Editing a nanobody against a phage portal protein

The starting design is a 116-residue nanobody modelled against a phage portal protein from Bacillota, possibly a single domain of it.

Target sequence: MIKSQDIRRFIADKLRNAEFNVISSEIQEGYPKPAVFIYVYPSSITKSGGFLEDDVYSVTIKYIPKTETAQECAEAAEKIRETLMYSTIDVQDRHLTMETMDMTIEEERLTVMYDVPITQSIDECDDYDNAETIEMRGI

Starting nanobody: EVQLQASGGGLVQAGGSLRLSCAASRSISDMFQMGWYRQAPGKQRELVASISYSGHTFYPDSVKGRFAISRDNAENTVYLQMNSLKPEDTAVYYCNTDDDDFNNFWGQGTQVTVSS

Computed backbone of the complex, before any changes:
Amino acid sequence: MIKSQDIRRFIADKLRNAEFNVISSEIQEGYPKPAVFIYVYPSSITKSGGFLEDDVYSVTIKYIPKTETAQECAEAAEKIRETLMYSTIDVQDRHLTMETMDMTIEEERLTVMYDVPITQSIDECDDYDNAETIEMRGI
Amino acid sequence: EVQLQASGGGLVQAGGSLRLSCAASRSISDMFQMGWYRQAPGKQRELVASISYSGHTFYPDSVKGRFAISRDNAENTVYLQMNSLKPEDTAVYYCNTDDDDFNNFWGQGTQVTVSS
């Protein structure tokens, strides 16, 4: 199954390739500016019948500007849009998309928010993978 | 939980070099990001180098070109090579990891003292 970690890694790498400084989400001080923080969590998990789930992963990207100006935030917003809006989020064998990207500039900080919907198979065997793996090797 | 053990600090003359090591208690190939921070007396802790899951590195201007972060996944160890050291680099150096579950773990510091 695709998880929050997979989505965060991909988005972080895309933003790093666009020369953003992506910082760990729990760091509260000591980071150089400009800095980017990424939060990803499952905001909706719905049974879809059989072994399927309809999941929605919410992504929040926070940009902390060096100059503490709305102009720098506006430039960063355009760069993030160019980097993420019209490309797929490629995780495992999936090519995920978003429909809407919400951008807010407040107190000289940029927040970008969007949802990534996924229909995926339940991986009910993750807790048994070691046991199933051993049995399959023995077979 | 990740345990980090930083080592390699010491006293060095200005212009000299040191290599810091940070050994992790589990595979570092699974970490979202690893980094080195430093804190001088009376100063805030500051990032001096980071390396991501995919090998992207970052350095602030104060150390860019002098410091190099690297990792050895087989040894579960992250390194900081510090060259052209200045008295201003005197600090306690800490390693840090962000695991893939949005948790941060810190090692114990190692003292670096650069004499003029």

All structures and outcomes here come from a predictive model, and real binding may differ. Residues are numbered sequentially along each chain, not by an antibody scheme.

All three binding loops meet the target. In CDR1, Phe32 rests against the target's helical residues Arg8, Arg9 and Ala12, while Gln33 hydrogen bonds to a target loop at Val22 and Ser24. CDR2 follows the helix from Arg9 to Asn17. In CDR3, Asp98 and Asp100 form salt bridges with target Arg8 and Arg9, respectively. The framework also takes part, with Leu47 making a backbone hydrogen bond to target Gly30.

Each variant is made from, and compared with, the best design so far, called the incumbent. Edited residues always belong to the nanobody.

1. Changing serine 29 to asparagine, tyrosine 53 to valine and serine 54 to phenylalanine is strongly disfavored by the calculation. In the incumbent, Ser29 grazes target Arg9, Tyr53 lies against that arginine, and Ser54 hydrogen bonds to target Asp13. The variant cannot be placed reliably. Losing the ring at 53 or the hydroxyl at 54 could be responsible, but the edits are not separated here.

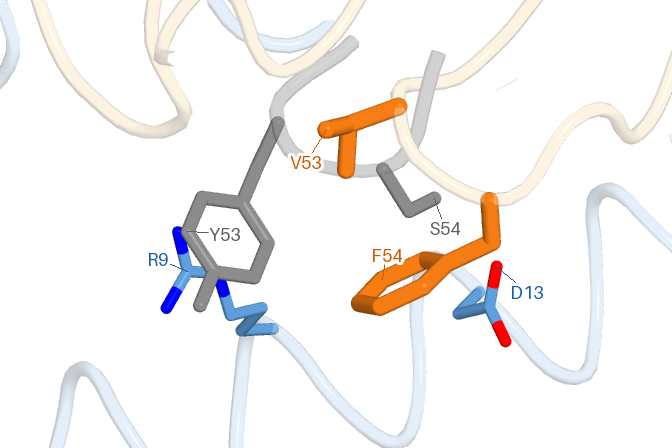
Serine 54 to phenylalanine and tyrosine 53 to valine near target Arg9 and Asp13, with old side chains gray, new ones orange and target residues blue. Each close-up shows one of several predicted models, with close polar atoms joined by dashes; only those that persist from model to model count as bonds in the text.

2. With phenylalanine 58 to proline, the design scores far below the incumbent. Phe58, in CDR2, sits against target Asn21 and Pro32, and the model finds no dependable arrangement for the variant. Proline removes the aromatic surface and constrains the backbone, either of which could unsettle this patch.

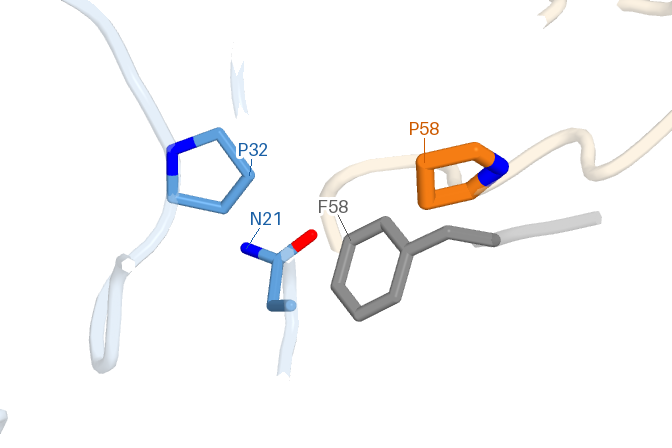
Phenylalanine 58 to proline, with target Asn21 and Pro32.

3. The edit of glutamine 33 to glutamate is predicted to be harmless but no real gain, so it is not kept. Glutamate retains the hydrogen bonds to target Ser24 and forms a salt bridge with target Arg16, while binder Asp100 gains one with target Arg8. However, the bond to the backbone of target Val22 disappears, probably because glutamate lacks the amide's hydrogen bond donor. Gains and loss may cancel.

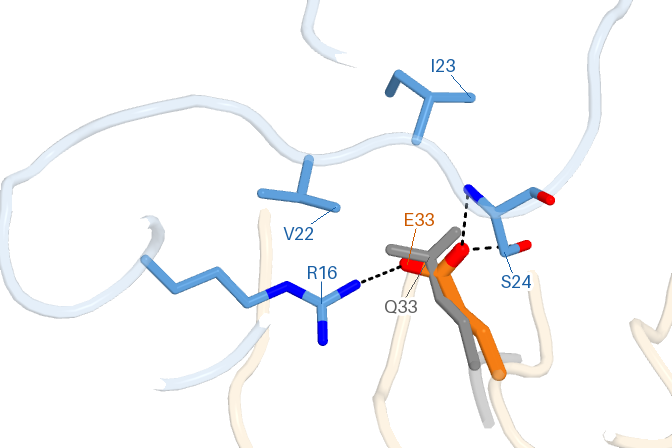
Glutamine 33 to glutamate, with target Arg16, Val22, Ile23 and Ser24.

4. Changing tyrosine 53 to isoleucine makes the design much less likely to bind, by the model. Tyr53 leans on target Arg9, and the variant has no trustworthy placement to compare. A flat ring suits the broad face of an arginine, and a shorter, branched side chain may be a poor substitute.

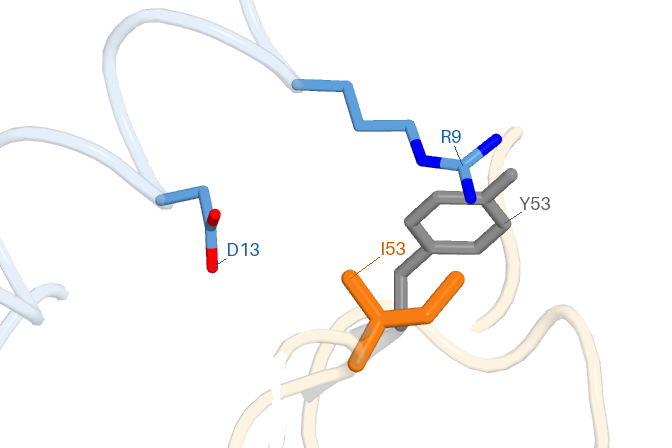
Tyrosine 53 to isoleucine, with target Arg9 and Asp13.

5. The edit of aspartate 98 to serine is favored by the calculation, and this variant becomes the incumbent. Serine keeps the hydrogen bond to target Ser24 but gives up the salt bridge with target Arg8. Elsewhere, binder His56 settles against target Asn17, and binder Asp101 loses its bond to target Gln5. These contacts do not readily explain the gain. Perhaps a small neutral group fits better in a loop already crowded with aspartates.

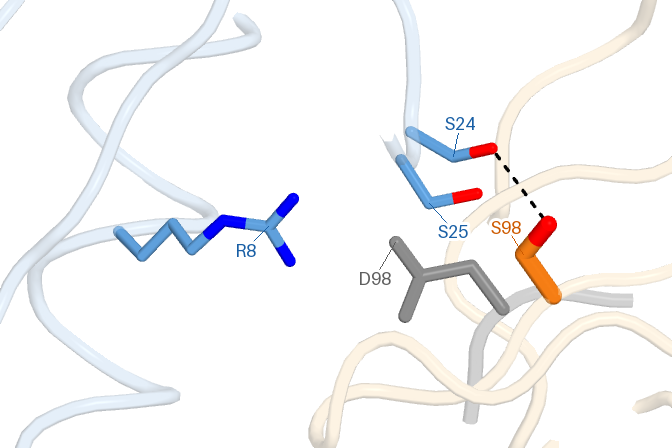
Aspartate 98 to serine, with target Arg8, Ser24 and Ser25.

6. A variant combining methionine 31 to tryptophan, serine 52 to phenylalanine and asparagine 104 to leucine is expected to be a much weaker binder. In the incumbent, Ser52 sits against target Arg16, Met31 only brushes target Arg9, and Asn104 skims target Ser24 and Ser25. No convincing complex emerges for the variant. The new rings may crowd the interface, though no single edit can be blamed.

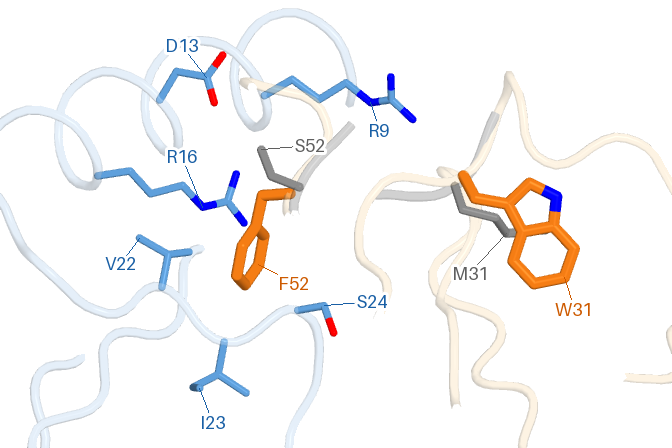
Serine 52 to phenylalanine and methionine 31 to tryptophan, overlaid on the incumbent's pose, with target Arg9, Asp13, Arg16 and Val22.

7. Taken alone, asparagine 104 to lysine is predicted to be very harmful. Asn104 has only marginal contact with target Ser24 and Ser25, and the variant's position is uncertain, so the contacts leave the drop unexplained. A long, positively charged side chain may disturb how CDR3 sits.

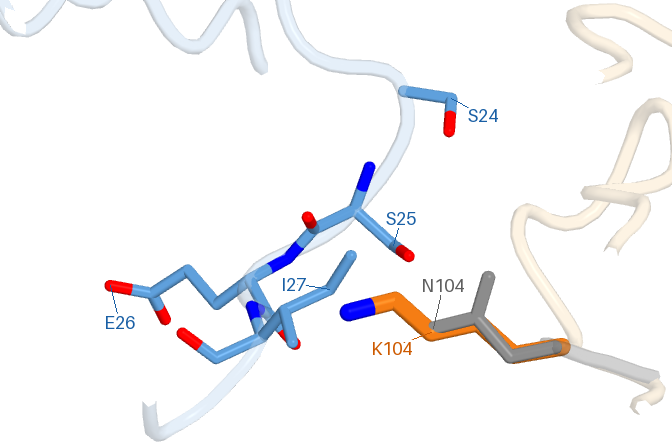
Asparagine 104 to lysine, overlaid on the incumbent's pose, with target Ser24, Ser25, Glu26 and Ile27.

8. Together, methionine 31 to phenylalanine, phenylalanine 102 to tyrosine and asparagine 104 to alanine score above the incumbent, and all three are carried forward. Tyr102 preserves the ring's contacts with target Arg8 and Tyr39 and adds a hydrogen bond to the backbone of Val40, in a target strand. Phe31 makes a backbone hydrogen bond to target Arg9, which methionine hardly reached, and Ala104 has no lasting contact. The new hydroxyl is a plausible source of the gain, but this variant alone cannot establish that.

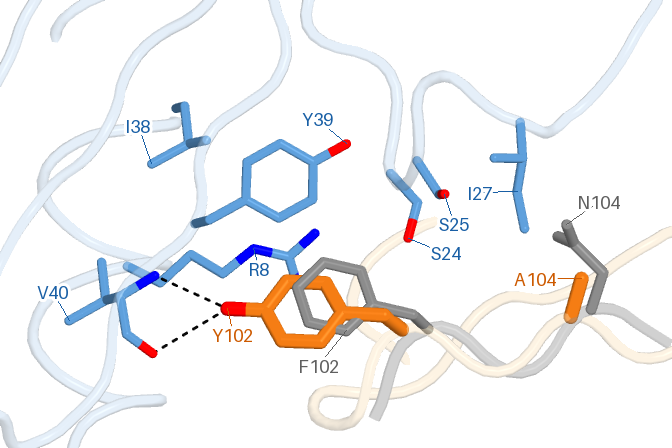
Phenylalanine 102 to tyrosine and asparagine 104 to alanine, with target Arg8, Ser24, Ser25, Tyr39 and Val40.

9. The combination of phenylalanine 31 to methionine, histidine 56 to valine and tyrosine 102 to phenylalanine is disfavored by the calculation. Each position loses a hydrogen bond, to target Arg9, Asn17 and Val40 respectively, although Val56 and Phe102 keep their predecessors' packing. Nearby, binder Ser52 gains a bond to target Asp13 as binder Tyr53 loses one. The net loss of polar contacts probably accounts for the decline.

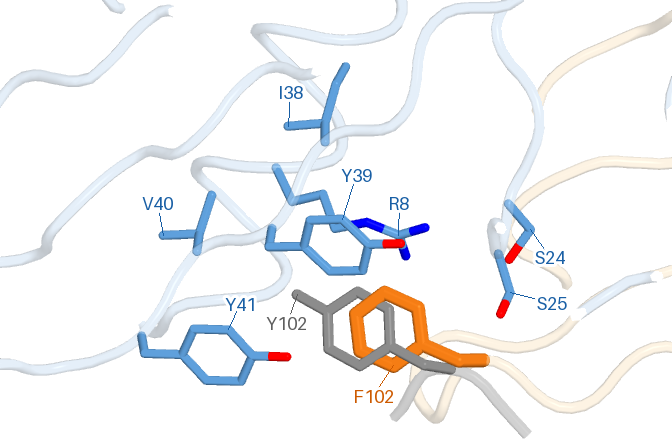
Tyrosine 102 to phenylalanine, with target Arg8 and Ile38 through Tyr41.

10. With serine 52 to glutamine, serine 54 to arginine and aspartate 100 to threonine, the model considers binding far less likely. In the incumbent, these positions supply packing against target Arg16, a hydrogen bond to target Asp13 and a salt bridge with target Arg9. The variant has no well-defined placement. Removing a negative charge and adding a positive one may suit this arginine-rich helix poorly.

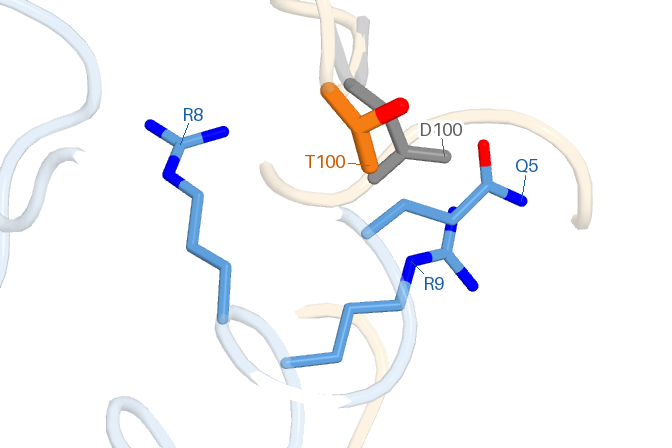
Aspartate 100 to threonine, overlaid on the incumbent's pose, with target Gln5, Arg8 and Arg9.

11. Changing serine 29 to phenylalanine, phenylalanine 32 to glutamate and aspartate 100 to threonine gives a design that scores far below the incumbent. Phe32 spans target Arg8, Arg9, Ala12, Val22 and Ser24, whereas glutamate engages only Arg9, forming a salt bridge. Thr100 stays against target Gln5 but cannot pair charges with Arg9, and position 29 loses its backbone bond to that arginine. The new salt bridge apparently cannot repay these losses.

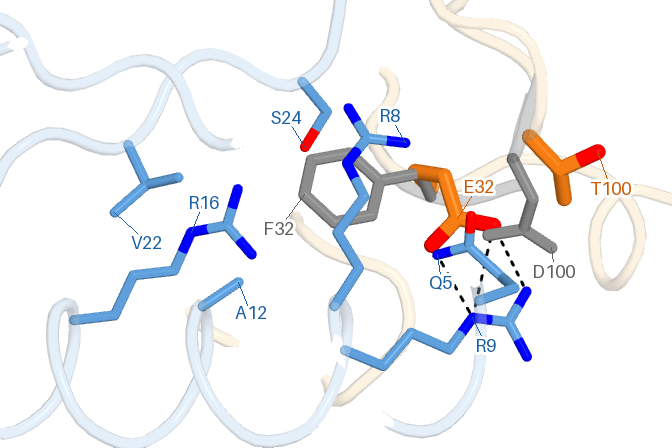
Phenylalanine 32 to glutamate and aspartate 100 to threonine, with target Gln5, Arg8, Arg9, Ala12 and Val22.

12. As a set, phenylalanine 32 to tyrosine, serine 98 to glycine and tyrosine 102 to arginine are predicted to be severely harmful. The model cannot settle on a complex, so only the old contacts offer clues. An added hydroxyl may not fit where Phe32 nestles, glycine lacks the hydroxyl that Ser98 offers target Ser24, and Arg102 would bring positive charge close to target Arg8.

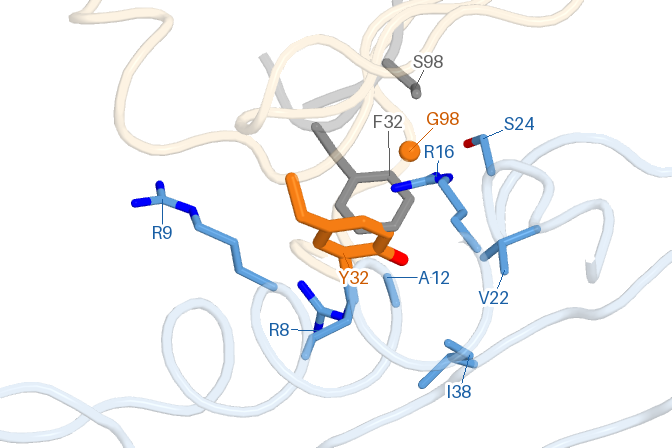
Phenylalanine 32 to tyrosine and serine 98 to glycine, with target Arg8, Arg9, Ala12, Val22 and Ser24.

13. The variant with serine 29 to aspartate, phenylalanine 32 to isoleucine and asparagine 96 to tryptophan is expected to bind far more weakly. Asp29 keeps the backbone bond to target Arg9. Ile32 still meets target Arg8 and Arg9 but no longer reaches Ala12, Val22 or Ser24. In CDR3, Trp96 trades a hydrogen bond with target Gln28 for a faint touch on Ser25. Either loss could drive the result.

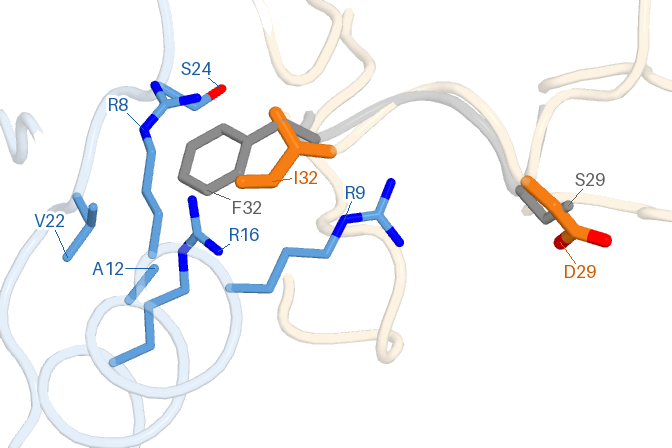
Phenylalanine 32 to isoleucine and serine 29 to aspartate, with target Arg8, Arg9, Ala12, Val22 and Ser24.

14. Returning alanine 104 to asparagine scores about level with the incumbent, which stays in place. Alanine makes no consistent contact, and asparagine only grazes target Ser24, Ser25 and Gln28. This suggests that the alanine contributes little to the gain in variant 8.

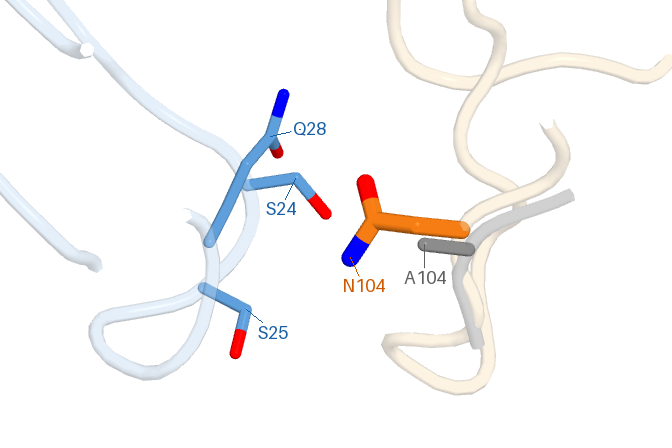
Alanine 104 to asparagine, with target Ser24, Ser25 and Gln28.

15. Returning tyrosine 102 to phenylalanine is heavily disfavored by the calculation. The ring still lies against target Arg8 and Tyr39, and now Ser25, but the hydrogen bond to target Val40 is gone. Binder Gln33 also exchanges its bond to target Val22 for one to Arg16. Because the edit removes only a hydroxyl, it points to that group as important. The same edit costs less among the changes of variant 9, a reminder that effects need not add up.

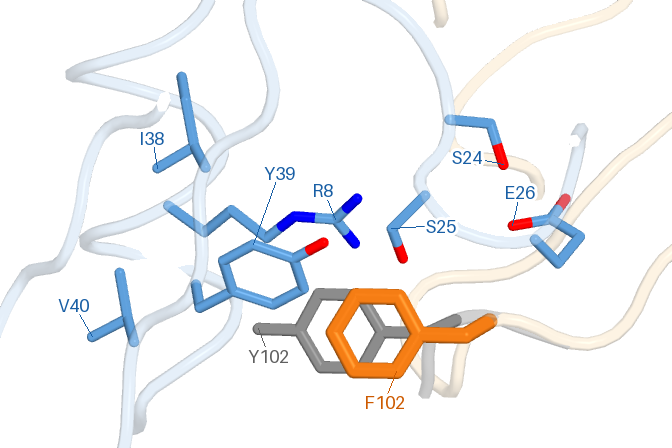
Tyrosine 102 to phenylalanine, with target Arg8, Ser25, Tyr39 and Val40.

The best design overall is variant 8, which is expected to be a much stronger binder than the start and has a confidently predicted interface. It carries methionine 31 to phenylalanine, aspartate 98 to serine, phenylalanine 102 to tyrosine and asparagine 104 to alanine.

Final nanobody: EVQLQASGGGLVQAGGSLRLSCAASRSISDFFQMGWYRQAPGKQRELVASISYSGHTFYPDSVKGRFAISRDNAENTVYLQMNSLKPEDTAVYYCNTSDDDYNAFWGQGTQVTVSS

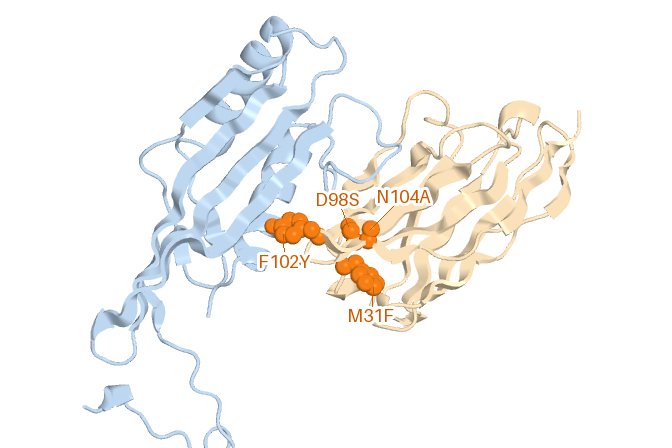
The whole final complex, with the target pale blue, the binder pale orange and side chains that differ from the start as orange spheres.

Against this target, the predictions favor aromatic rings laid along the helix arginines, supported by well-placed hydrogen bonds. The clearest single-edit evidence is for binder Tyr102, whose hydroxyl appears to anchor it to the backbone of target Val40, for Tyr53 against target Arg9, and for Phe58 against target Asn21 and Pro32. At binder position 98, a small neutral serine is preferred to aspartate, even at the cost of a salt bridge.

Less directly, the combined edits support keeping binder Phe32 between the target's helix and loop, an acid at 100 facing target Arg9, small serines at 52 and 54, and hydrogen bonding side chains at 56 and 96. Binder position 33 accepts glutamine or glutamate, and 104 accepts alanine or asparagine. The model argues against lysine at 104, proline at 58 and branched aliphatic residues at 53, and more tentatively against extra bulk or positive charge facing the helix.